The target was the mannitol repressor from Vibrionaceae.

Target sequence: MSNELNGKYIAEVFPIKLRLIQAESDRGAVLVAASMLEDSLKRLIAAKLAPSFTKKDLLFSEGNAPLGTFSSRIEIAYRLGLITIETKELLSIFKKVRNDFAHQVKVDSFELPKVKDRMVSLMAKHPEIKGAFETSFIESIAQSNKLTTESANKFYKENWPLRTTFDFFFASTISTLESLIQQQDQLRPLKKG

Starting minibinder: MTEKEVKELIKELQEDFVIYWVVKVALKMDSESEEEEIEEVEEELDETTEKLASAIKELEKLQ

The predicted pose of the binder on its target:
Amino acid sequence: MSNELNGKYIAEVFPIKLRLIQAESDRGAVLVAASMLEDSLKRLIAAKLAPSFTKKDLLFSEGNAPLGTFSSRIEIAYRLGLITIETKELLSIFKKVRNDFAHQVKVDSFELPKVKDRMVSLMAKHPEIKGAFETSFIESIAQSNKLTTESANKFYKENWPLRTTFDFFFASTISTLESLIQQQDQLRPLKKG
Amino acid sequence: MTEKEVKELIKELQEDFVIYWVVKVALKMDSESEEEEIEEVEEELDETTEKLASAIKELEKLQ
């Protein structure tokens, strides 16, 4: 299947992307993450489409390029069957968070109510991943016998930073996109007609 | 250790936990992963978990 994930590749890339974004301020992380996701989408789309006839790819280059925006890249990647609806929704949330930080002078923290609401929305769209992680975390801590399950759960719910959740979803999303780029079977131009 | 230092350690350990957990999950999805690779990551995850539980308990004493 042309869009299957490569688990060993993801295991290699995810830590690199996570460490990269962790080094940034909250604002820097949001802006850098969005820029990197836009670029990964461009490369994913280009990996699928027949090669550009011109050296400057008219789909992406210049101010009014048809695929020059984050929104346009998300939509076409979904419509070409390159990403799932879940990934499209995830990317849309990253776009909205980027817009909040880019356009509003006072948005500089993941603890602000508007940003918090978007992060809650992100987690609600991926309950199986969130649930599996939380269960694994709480059970692992409780097995150490240093904390009760109740204390571990309370700590997680009260102290797990929303920035850490953002970084996790970013690194997961971008490593997935990078894996998919490696697996595309590029379309060919028609030779006649 | 000071309360600030314990909080900083907890933050580092939370980040490490995320890494080892995701790497474990990713390797388990891939049929080409060797059992030894998975076991090595599980050991790192277990070690991180022990340190994190200890640090959380230490923070509770300081507060």
């Amino acid at each position: 299947m042309s869009n299957e994930l490569n688990g060993k590749y993801i295991a290699e890339v995810f830590p690199i992307k996570l460490r990269l974004i962790q080094a940034e301020s909250d604002r820097g992380a949001v802006l850098v993450a969005a820029s990197m996701l836009e670029d990964s989408l461009k490369r994913l789309i280009a990996a699928k489409l027949a090669p550009s006839f011109t050296k400057k790819d008219l789909l992406f280059s210049e101010g009014n390029a048809p695929l020059g925006t984050f929104s346009s890249r998300i939509e076409i990647a979904y419509r070409l069957g390159l990403i799932t609806i879940e990934t499209k929704e995830l990317l849309s949330i990253f776009k909205k968070v980027r817009n909040d930080f880019a356009h509003q002078v006072k948005v500089d923290s993941f603890e602000l109510p508007k940003v918090k609401d978007r992060m809650v929305s992100l987690m609600a769209k991926h309950p199986e991943i969130k649930g599996a992680f939380e269960t694994s975390f709480i059970e692992s801590i409780a097995q150490s016998n240093k904390l009760t399950t109740e204390s571990a759960n309370k700590f997680y719910k009260e102290n797990w930073p929303l920035r850490t959740t953002f970084d996790f979803f970013f690194a997961s999303t971008i490593s997935t996109l990078e894996s998919l780029i490696q697996q595309q079977d590029q379309l060919r131009p028609l030779k006649k007609g | 250790m000071t309360e600030k230092e314990v909080k900083e350690l907890i933050k580092e350990l939370q980040e490490d936990f995320v890494i080892y957990w995701v790497v474990k999950v990713a390797l388990k999805m891939d049929s080409e992963s060797e059992e030894e690779e998975i076991e090595e990551v599980e050991e790192e995850l277990d070690e991180t978990t022990e340190k994190l539980a200890s640090a959380i308990k230490e923070l509770e004493k300081l507060q």

Every structure here was computed, and the effect of each mutation was inferred from a predicted interface rather than measured.

## Mutant 1: Gln14Glu/Leu27Met

We began with the starting design as the reference and two mutations in its first helix. Gln14 lay against target Phe155 and Trp160, and Leu27 against target Lys8 and Ala11.

Under Gln14Glu/Leu27Met, predicted affinity went down, and the reference stood. Glu14 shifted toward target Phe137 and Pro161 and hydrogen-bonded to Tyr156, while Met27 found no steady partner. Binder Val18 also lost touch with target Phe14 and Trp160. The loosened hydrophobic packing may have outweighed the new bond, though either mutation could have been responsible.

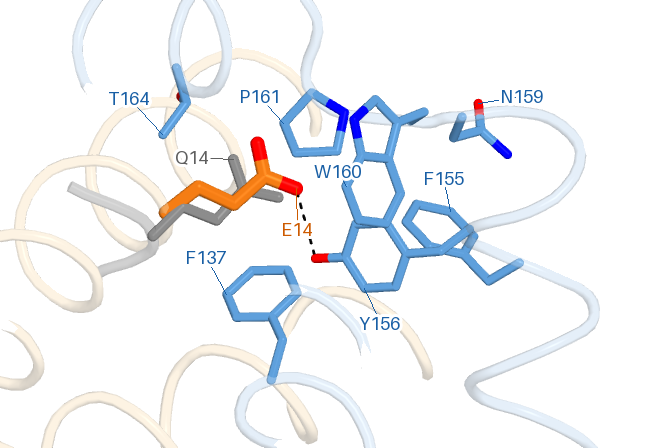
Gln14Glu near target Phe155, Tyr156 and Trp160, with the old side chain gray, the new one orange and target residues blue. Dashes in these pictures mark polar contacts in a single prediction; the text follows the consensus of the predictions, so the two can differ.

## Mutant 2: Gln14Met/Ser31Glu

Here Gln14, beside target Phe155 and Trp160, changed along with Ser31, a loop residue with no steady target contact.

In the prediction, the pair left the binder about as sticky as before, and the reference was kept. Met14 held both aromatic contacts and added target Phe137 and Pro161, while Glu31 stayed free. Methionine suits aromatic neighbors, but the extra contacts brought no evident benefit.

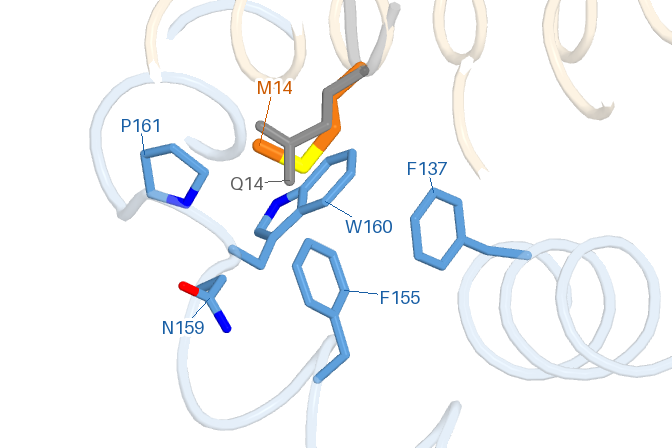
Gln14Met among target Phe137, Phe155, Trp160 and Pro161.

## Mutant 3: Phe17Lys/Asp30Gln/Glu32Ile/Leu52Met

Phe17 in the first helix rested on target Phe133 and Phe137, and Leu52 in the second on Phe137 and Ile141. In the binder's loop, Asp30 hydrogen-bonded to the backbone of target Gly7 and Lys8, and Glu32 grazed Lys8.

The verdict on predicted affinity was sharply down, and the mutant was dropped. No reliable complex emerged. A charged lysine against two phenylalanines was a plausible culprit, although the loop's backbone bonds may have suffered too.

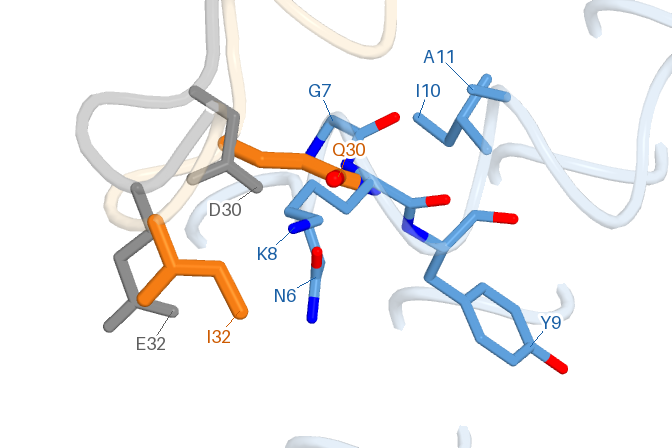
Asp30Gln/Glu32Ile near target Gly7 and Lys8, with the mutant laid onto the reference pose.

## Mutant 4: Lys24Tyr/Ala53Asp

Lys24, in the first helix, had no steady partner. Ala53, in the second, sat against target Ile141 and Lys146.

The consequence for complex formation was a large predicted loss, so the reference remained. The binder could not be placed with confidence. Aspartate might seem a good match for a lysine, but it probably pushed a larger, charged group against the isoleucine. Tyr24's share was unknown.

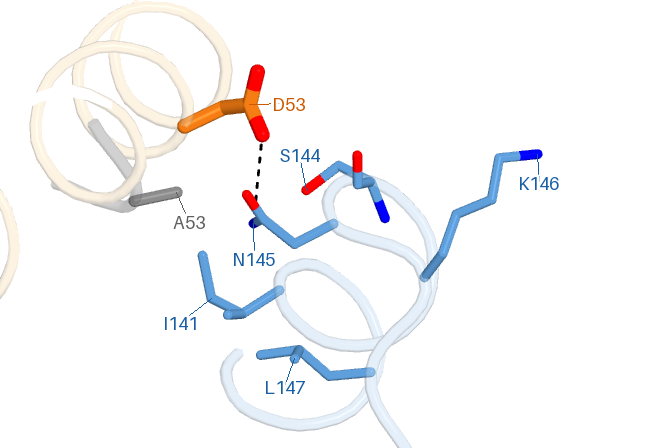
Ala53Asp beside target Ile141, Ser144 and Lys146.

## Mutant 5: Gln14Met/Ser33Ala

We came back to Gln14, on target Phe155 and Trp160, now paired with loop residue Ser33, which only brushed target Lys8.

After these mutations, the binder was roughly level with the reference in predicted affinity and did not replace it. Met14 again kept the aromatics and added target Pro161, while Ala33 settled against Lys8. Both positions apparently tolerated a more hydrophobic side chain without rewarding it.

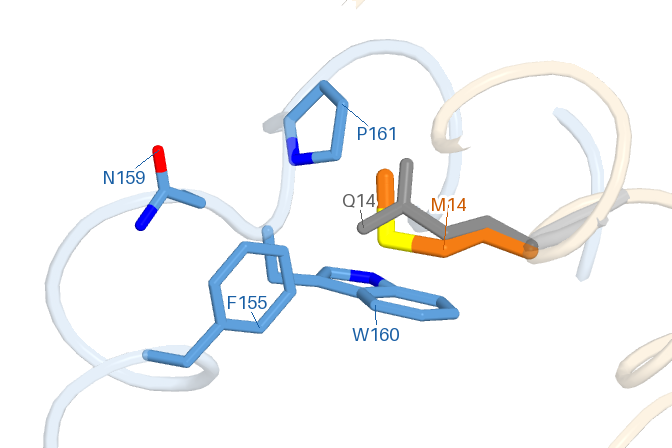
Gln14Met with target Phe155, Trp160 and Pro161.

## Mutant 6: Phe17Met/Val22Ala/Met29Ile/Glu50Lys

Phe17 met target Phe133 and Phe137, and Val22, further along the helix, met target Phe14 and Phe168. Met29 had no steady contact. On the second helix, Glu50 touched target Ser144 and formed a salt bridge with Lys146.

As a result, much predicted affinity was lost, and the mutant was set aside. The model found no convincing arrangement. Removing a ring, trimming a valine and turning a salt bridge into a repulsion could each have contributed.

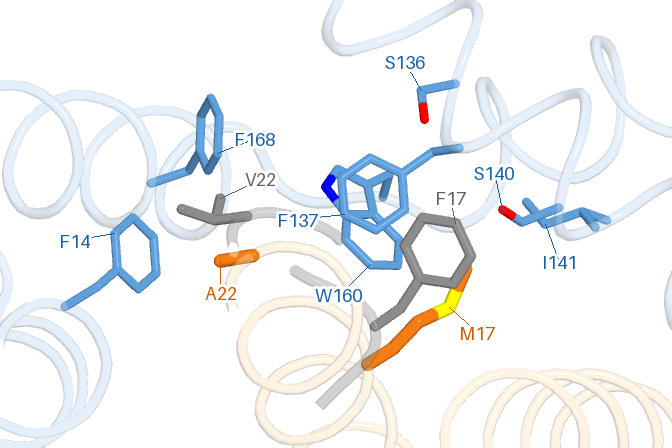
Phe17Met/Val22Ala among target Phe14, Phe137 and Phe168.

## Mutant 7: Ile19Leu/Met29Ser

Ile19, midway along the first helix, lay on target Pro15, Leu18 and Arg19. Met29, at the end of that helix, had no steady partner.

Under Ile19Leu/Met29Ser, predicted affinity went up, and this became the reference. Leu19 kept the same three partners, Ser29 barely reached target Gly7, and a couple of neighboring contacts faded, so the contacts did not explain the gain. Leucine may have fitted better, and it generally favors helices more than isoleucine does, but the two mutations were not separated.

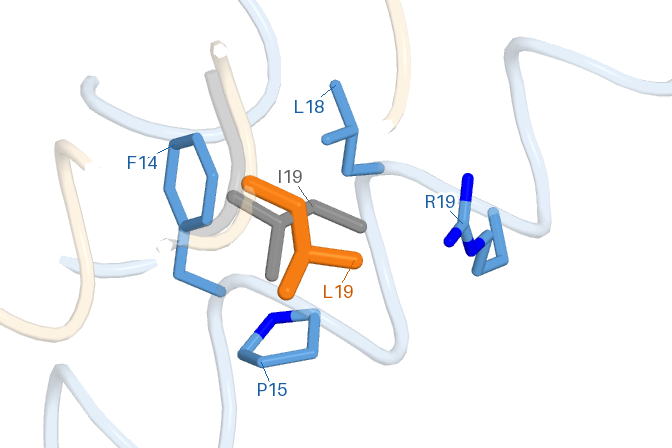
Ile19Leu against target Pro15, Leu18 and Arg19.

## Mutant 8: Lys11Tyr/Gln14Glu/Glu39Gln/Glu44Lys

In the new reference, Gln14 touched target Trp160. Lys11 in the first helix, and Glu39 and Glu44 in the second, made no steady target contacts.

These mutations rendered the binder stickier in the prediction, and all four were carried forward. Glu14 lay against target Trp160 and Pro161, and Tyr11 skimmed the patch around Pro161, Arg163 and Thr164. Gln39 and Lys44 stayed clear. Binder Glu15 gained a hydrogen bond to target Thr164, despite approaching the like-charged Asp167.

This end of the helix may have been better seated. But Gln14Glu had also appeared in the less favorable first mutant, and a similar Glu15 bond in the neutral second, so neither alone accounted for the result.

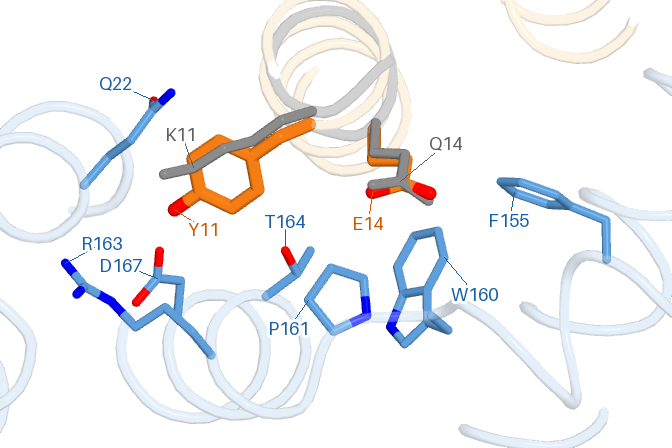
Lys11Tyr/Gln14Glu near target Trp160, Pro161, Arg163 and Thr164.

## Mutant 9: Glu14Lys/Leu19Ile

Glu14 rested on target Trp160 and Pro161, and Leu19 on target Pro15, Leu18 and Arg19.

The call on predicted affinity was steeply down, and the reference held. Lys14 kept Trp160 and bonded to the backbone of target Asn159, but left Pro161. Ile19 retained its partners, while binder Glu15 lost its bond to target Thr164. The charge reversal may have unsettled this region, with the return to isoleucine possibly adding to the cost.

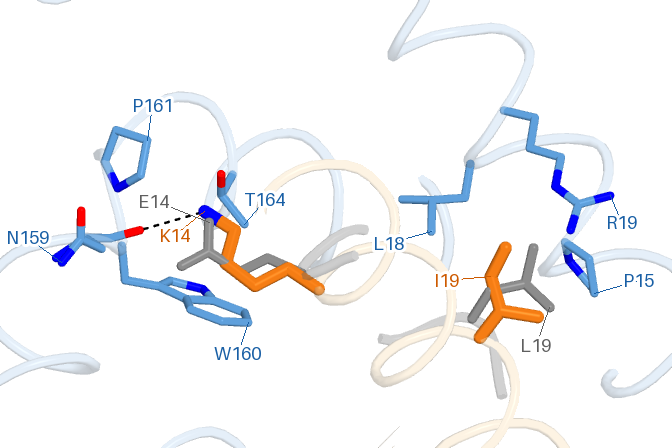
Glu14Lys/Leu19Ile with target Pro15, Leu18, Asn159 and Trp160.

## Mutant 10: Leu19Gln/Val23Ala

These residues sat one helical turn apart, Leu19 on target Pro15, Leu18 and Arg19, and Val23 on target Ala11 and Pro15.

For complex formation, the prediction was a heavy loss, and neither mutation was kept. Gln19 hydrogen-bonded to target Arg19 but gave up Leu18, and Ala23 scarcely reached Ala11. Binder Asp16 also lost its salt bridge to Arg19. One new polar bond was probably poor compensation for thinning this hydrophobic stretch.

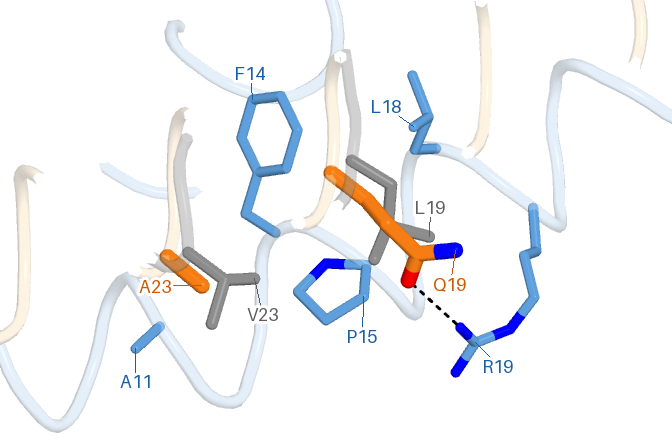
Leu19Gln/Val23Ala facing target Ala11, Pro15, Leu18 and Arg19.

## Mutant 11: Glu12Leu/Leu27Gln/Glu32Tyr/Glu60Asp

Glu12 hydrogen-bonded to target Gln22, and Leu27 covered target Lys8 and Ala11. Glu32 in the loop grazed Lys8, and Glu60 in the second helix grazed target Leu147 and Ser151.

After these mutations, the binder fell far below the reference in predicted affinity and was discarded. Its position on the target was unresolved. Leucine could not supply Glu12's hydrogen bond, and glutamine was likely a poorer cover for Ala11, so both were suspects.

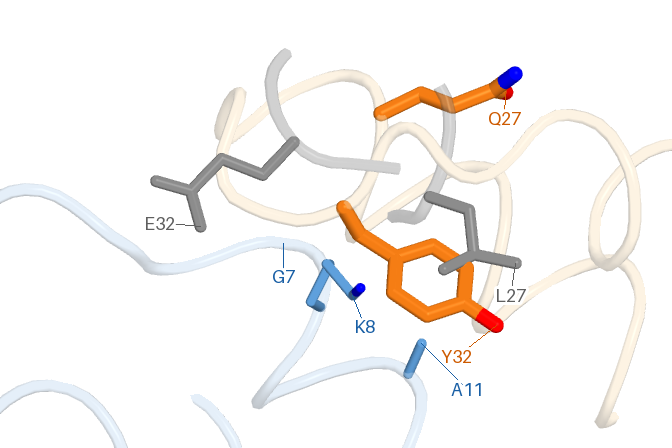
Leu27Gln/Glu32Tyr near target Gly7, Lys8 and Ala11, with the mutant superimposed on the reference pose.

## Mutant 12: Glu15Ser/Phe17Ser/Leu19Ile/Ala26Arg

All four sites lay in the first helix. Glu15 touched target Gln22 and Asp167 and bonded to Thr164, while Phe17 met target Phe133, Phe137 and Ser140. Leu19 lay on target Pro15, Leu18 and Arg19, and Ala26 on Gly7, Ile10 and Ala11.

As a result, a great deal of predicted affinity was lost, leaving the reference in place. Ser15 bonded to target Gln22, and Ser17 retained only Phe137. Ile19 and Arg26 kept the old partners, but binder Glu14 moved from target Trp160 and Pro161 to Tyr156. Losing the aromatic ring was a likely cause, and arginine's bulk may have added strain.

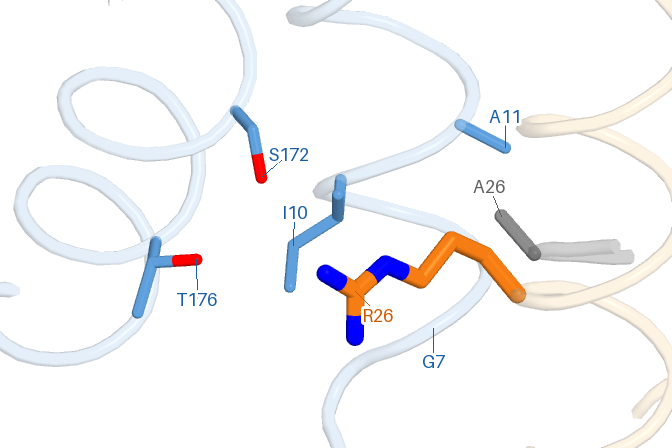
Ala26Arg beside target Gly7, Ile10 and Ala11.

## Mutant 13: Glu15Tyr/Val18Met/Val22Tyr/Ser29Asn

Glu15 sat by target Gln22, Thr164 and Asp167. Val18 nestled among target Phe14, Leu18, Phe133, Trp160 and Phe168, with Val22 nearby on Phe14 and Phe168. Ser29 just reached target Gly7.

Under these mutations, predicted affinity held about steady, and the reference was retained. Tyr15 replaced the like-charge encounter with a hydrogen bond to target Asp167. Met18 traded target Phe14 for Thr164, Tyr22 added Ile10 and a bond to Ser172, and Asn29 brushed Asn3. This surface evidently had room for larger side chains, though gains and costs may have canceled.

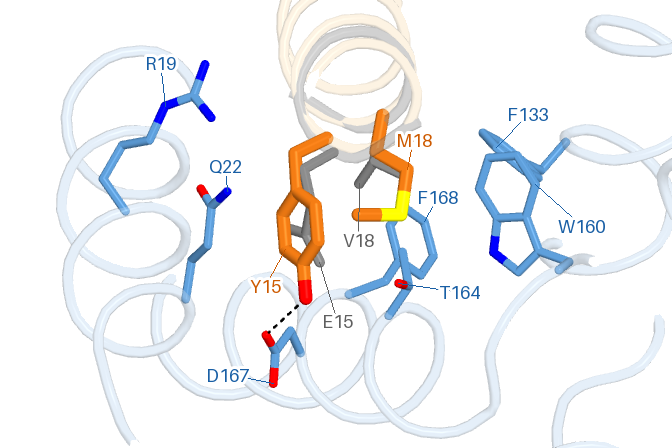
Glu15Tyr/Val18Met among target Gln22, Phe133, Trp160 and Asp167.

## Mutant 14: Asp16Glu/Asp30Met

Asp16, in the first helix, formed a salt bridge with target Arg19. Asp30, in the loop, bonded to the backbone of target Gly7 and Lys8.

The pair made the binder far less sticky in the model and was not adopted. The binder took a different pose, with Glu16 unpartnered and Met30 against target Met1, Phe14, Phe168 and Ser172. Methionine could not reproduce aspartate's hydrogen bonds and may have favored that hydrophobic patch instead. The longer Glu16 may also have mattered.

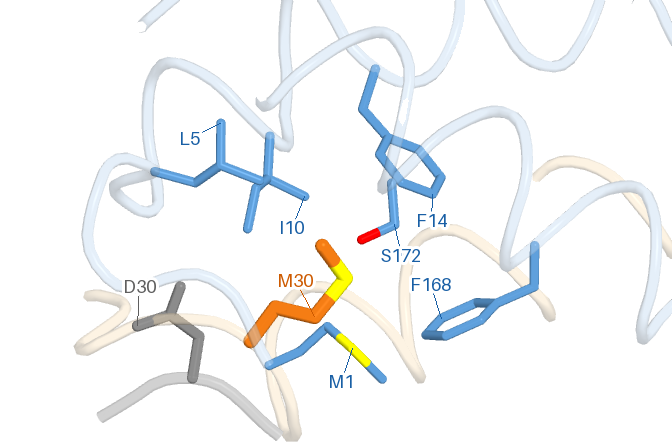
Asp30Met near target Met1, Phe14 and Phe168, with the reference binder laid onto the mutant's pose.

## Mutant 15: Val22Leu/Asp30Glu/Leu52Pro/Glu60Ala

Val22 touched target Phe14 and Phe168, and Asp30 held the target backbone at Gly7 and Lys8. In the second helix, Leu52 met target Phe137 and Ile141, while Glu60 skimmed Leu147 and Ser151.

The reading on predicted affinity was far down, and the reference stayed. No dependable docking was found. Proline probably disrupted the second helix, and Glu30 may have been too long for the backbone bonds. Bulk at position 22 was a weaker suspect, since tyrosine had been accommodated.

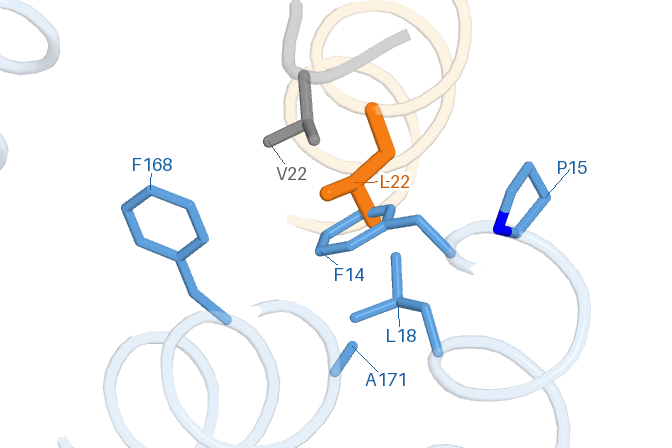
Val22Leu near target Phe14 and Phe168, with the mutant overlaid on the reference pose.

## Mutant 16: Glu12Asp/Phe17Gly/Ala26Thr/Glu60Arg

Glu12 bonded to target Gln22, and Phe17 rested on target Phe133, Phe137 and Ser140. Ala26 lay against target Gly7, Ile10 and Ala11, and Glu60 grazed Leu147 and Ser151.

The predicted consequence for the complex was a large loss, with no trustworthy pose, and the mutant was dropped. Glycine removed an aromatic side chain and likely weakened the helix, while threonine may have crowded the alanine's site.

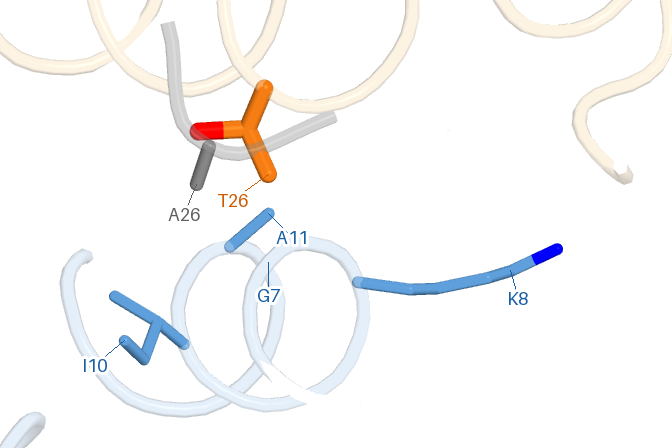
Ala26Thr next to target Gly7, Ile10 and Ala11.

## What the predictions favored

The best design was mutant 8, carrying Lys11Tyr/Gln14Glu/Ile19Leu/Met29Ser/Glu39Gln/Glu44Lys. Its interface was confidently modelled, and its predicted affinity was far above the start's.

Its sequence: MTEKEVKELIYELEEDFVLYWVVKVALKSDSESEEEEIQEVEEKLDETTEKLASAIKELEKLQ

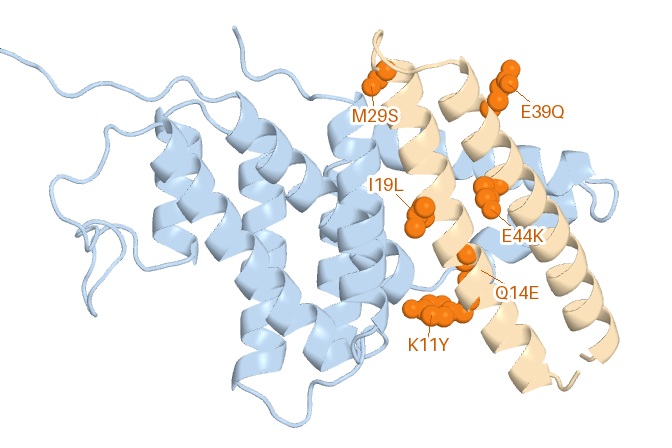
The whole final complex, with the target pale blue, the binder pale orange and side chains differing from the start as orange spheres.

So what did this target want? The predictions favored a hydrophobic face along the binder's first helix. Phe17 and Trp21 met the target surface around Phe133, with Trp21 also bonding to Ser136. Val18 and Val22 met target Phe14 and Phe168, with room for larger residues. Leu19, Val23, a small Ala26 and Leu27 followed the target helix from Arg19 back to Gly7. The second helix added Leu52, a small Ala53 and Ile56 against target Phe137, Ile141 and Leu147.

Around that core, the favored design placed acidic side chains: Asp16 at target Arg19, Glu37 at Lys8, Glu50 at Lys146, Glu12 at Gln22, and Asp30 at the backbone of Gly7 and Lys8. Binder position 14 accepted glutamine, methionine or, in some company, glutamate.

Most mutations came in groups, so individual blame remained an inference. Still, every mutant that replaced binder Phe17 or Asp30 fared far worse. The predictions also argued against lysine at binder position 14, charge at 26 or 53, proline in the second helix, and giving up hydrophobic packing for a single new hydrogen bond.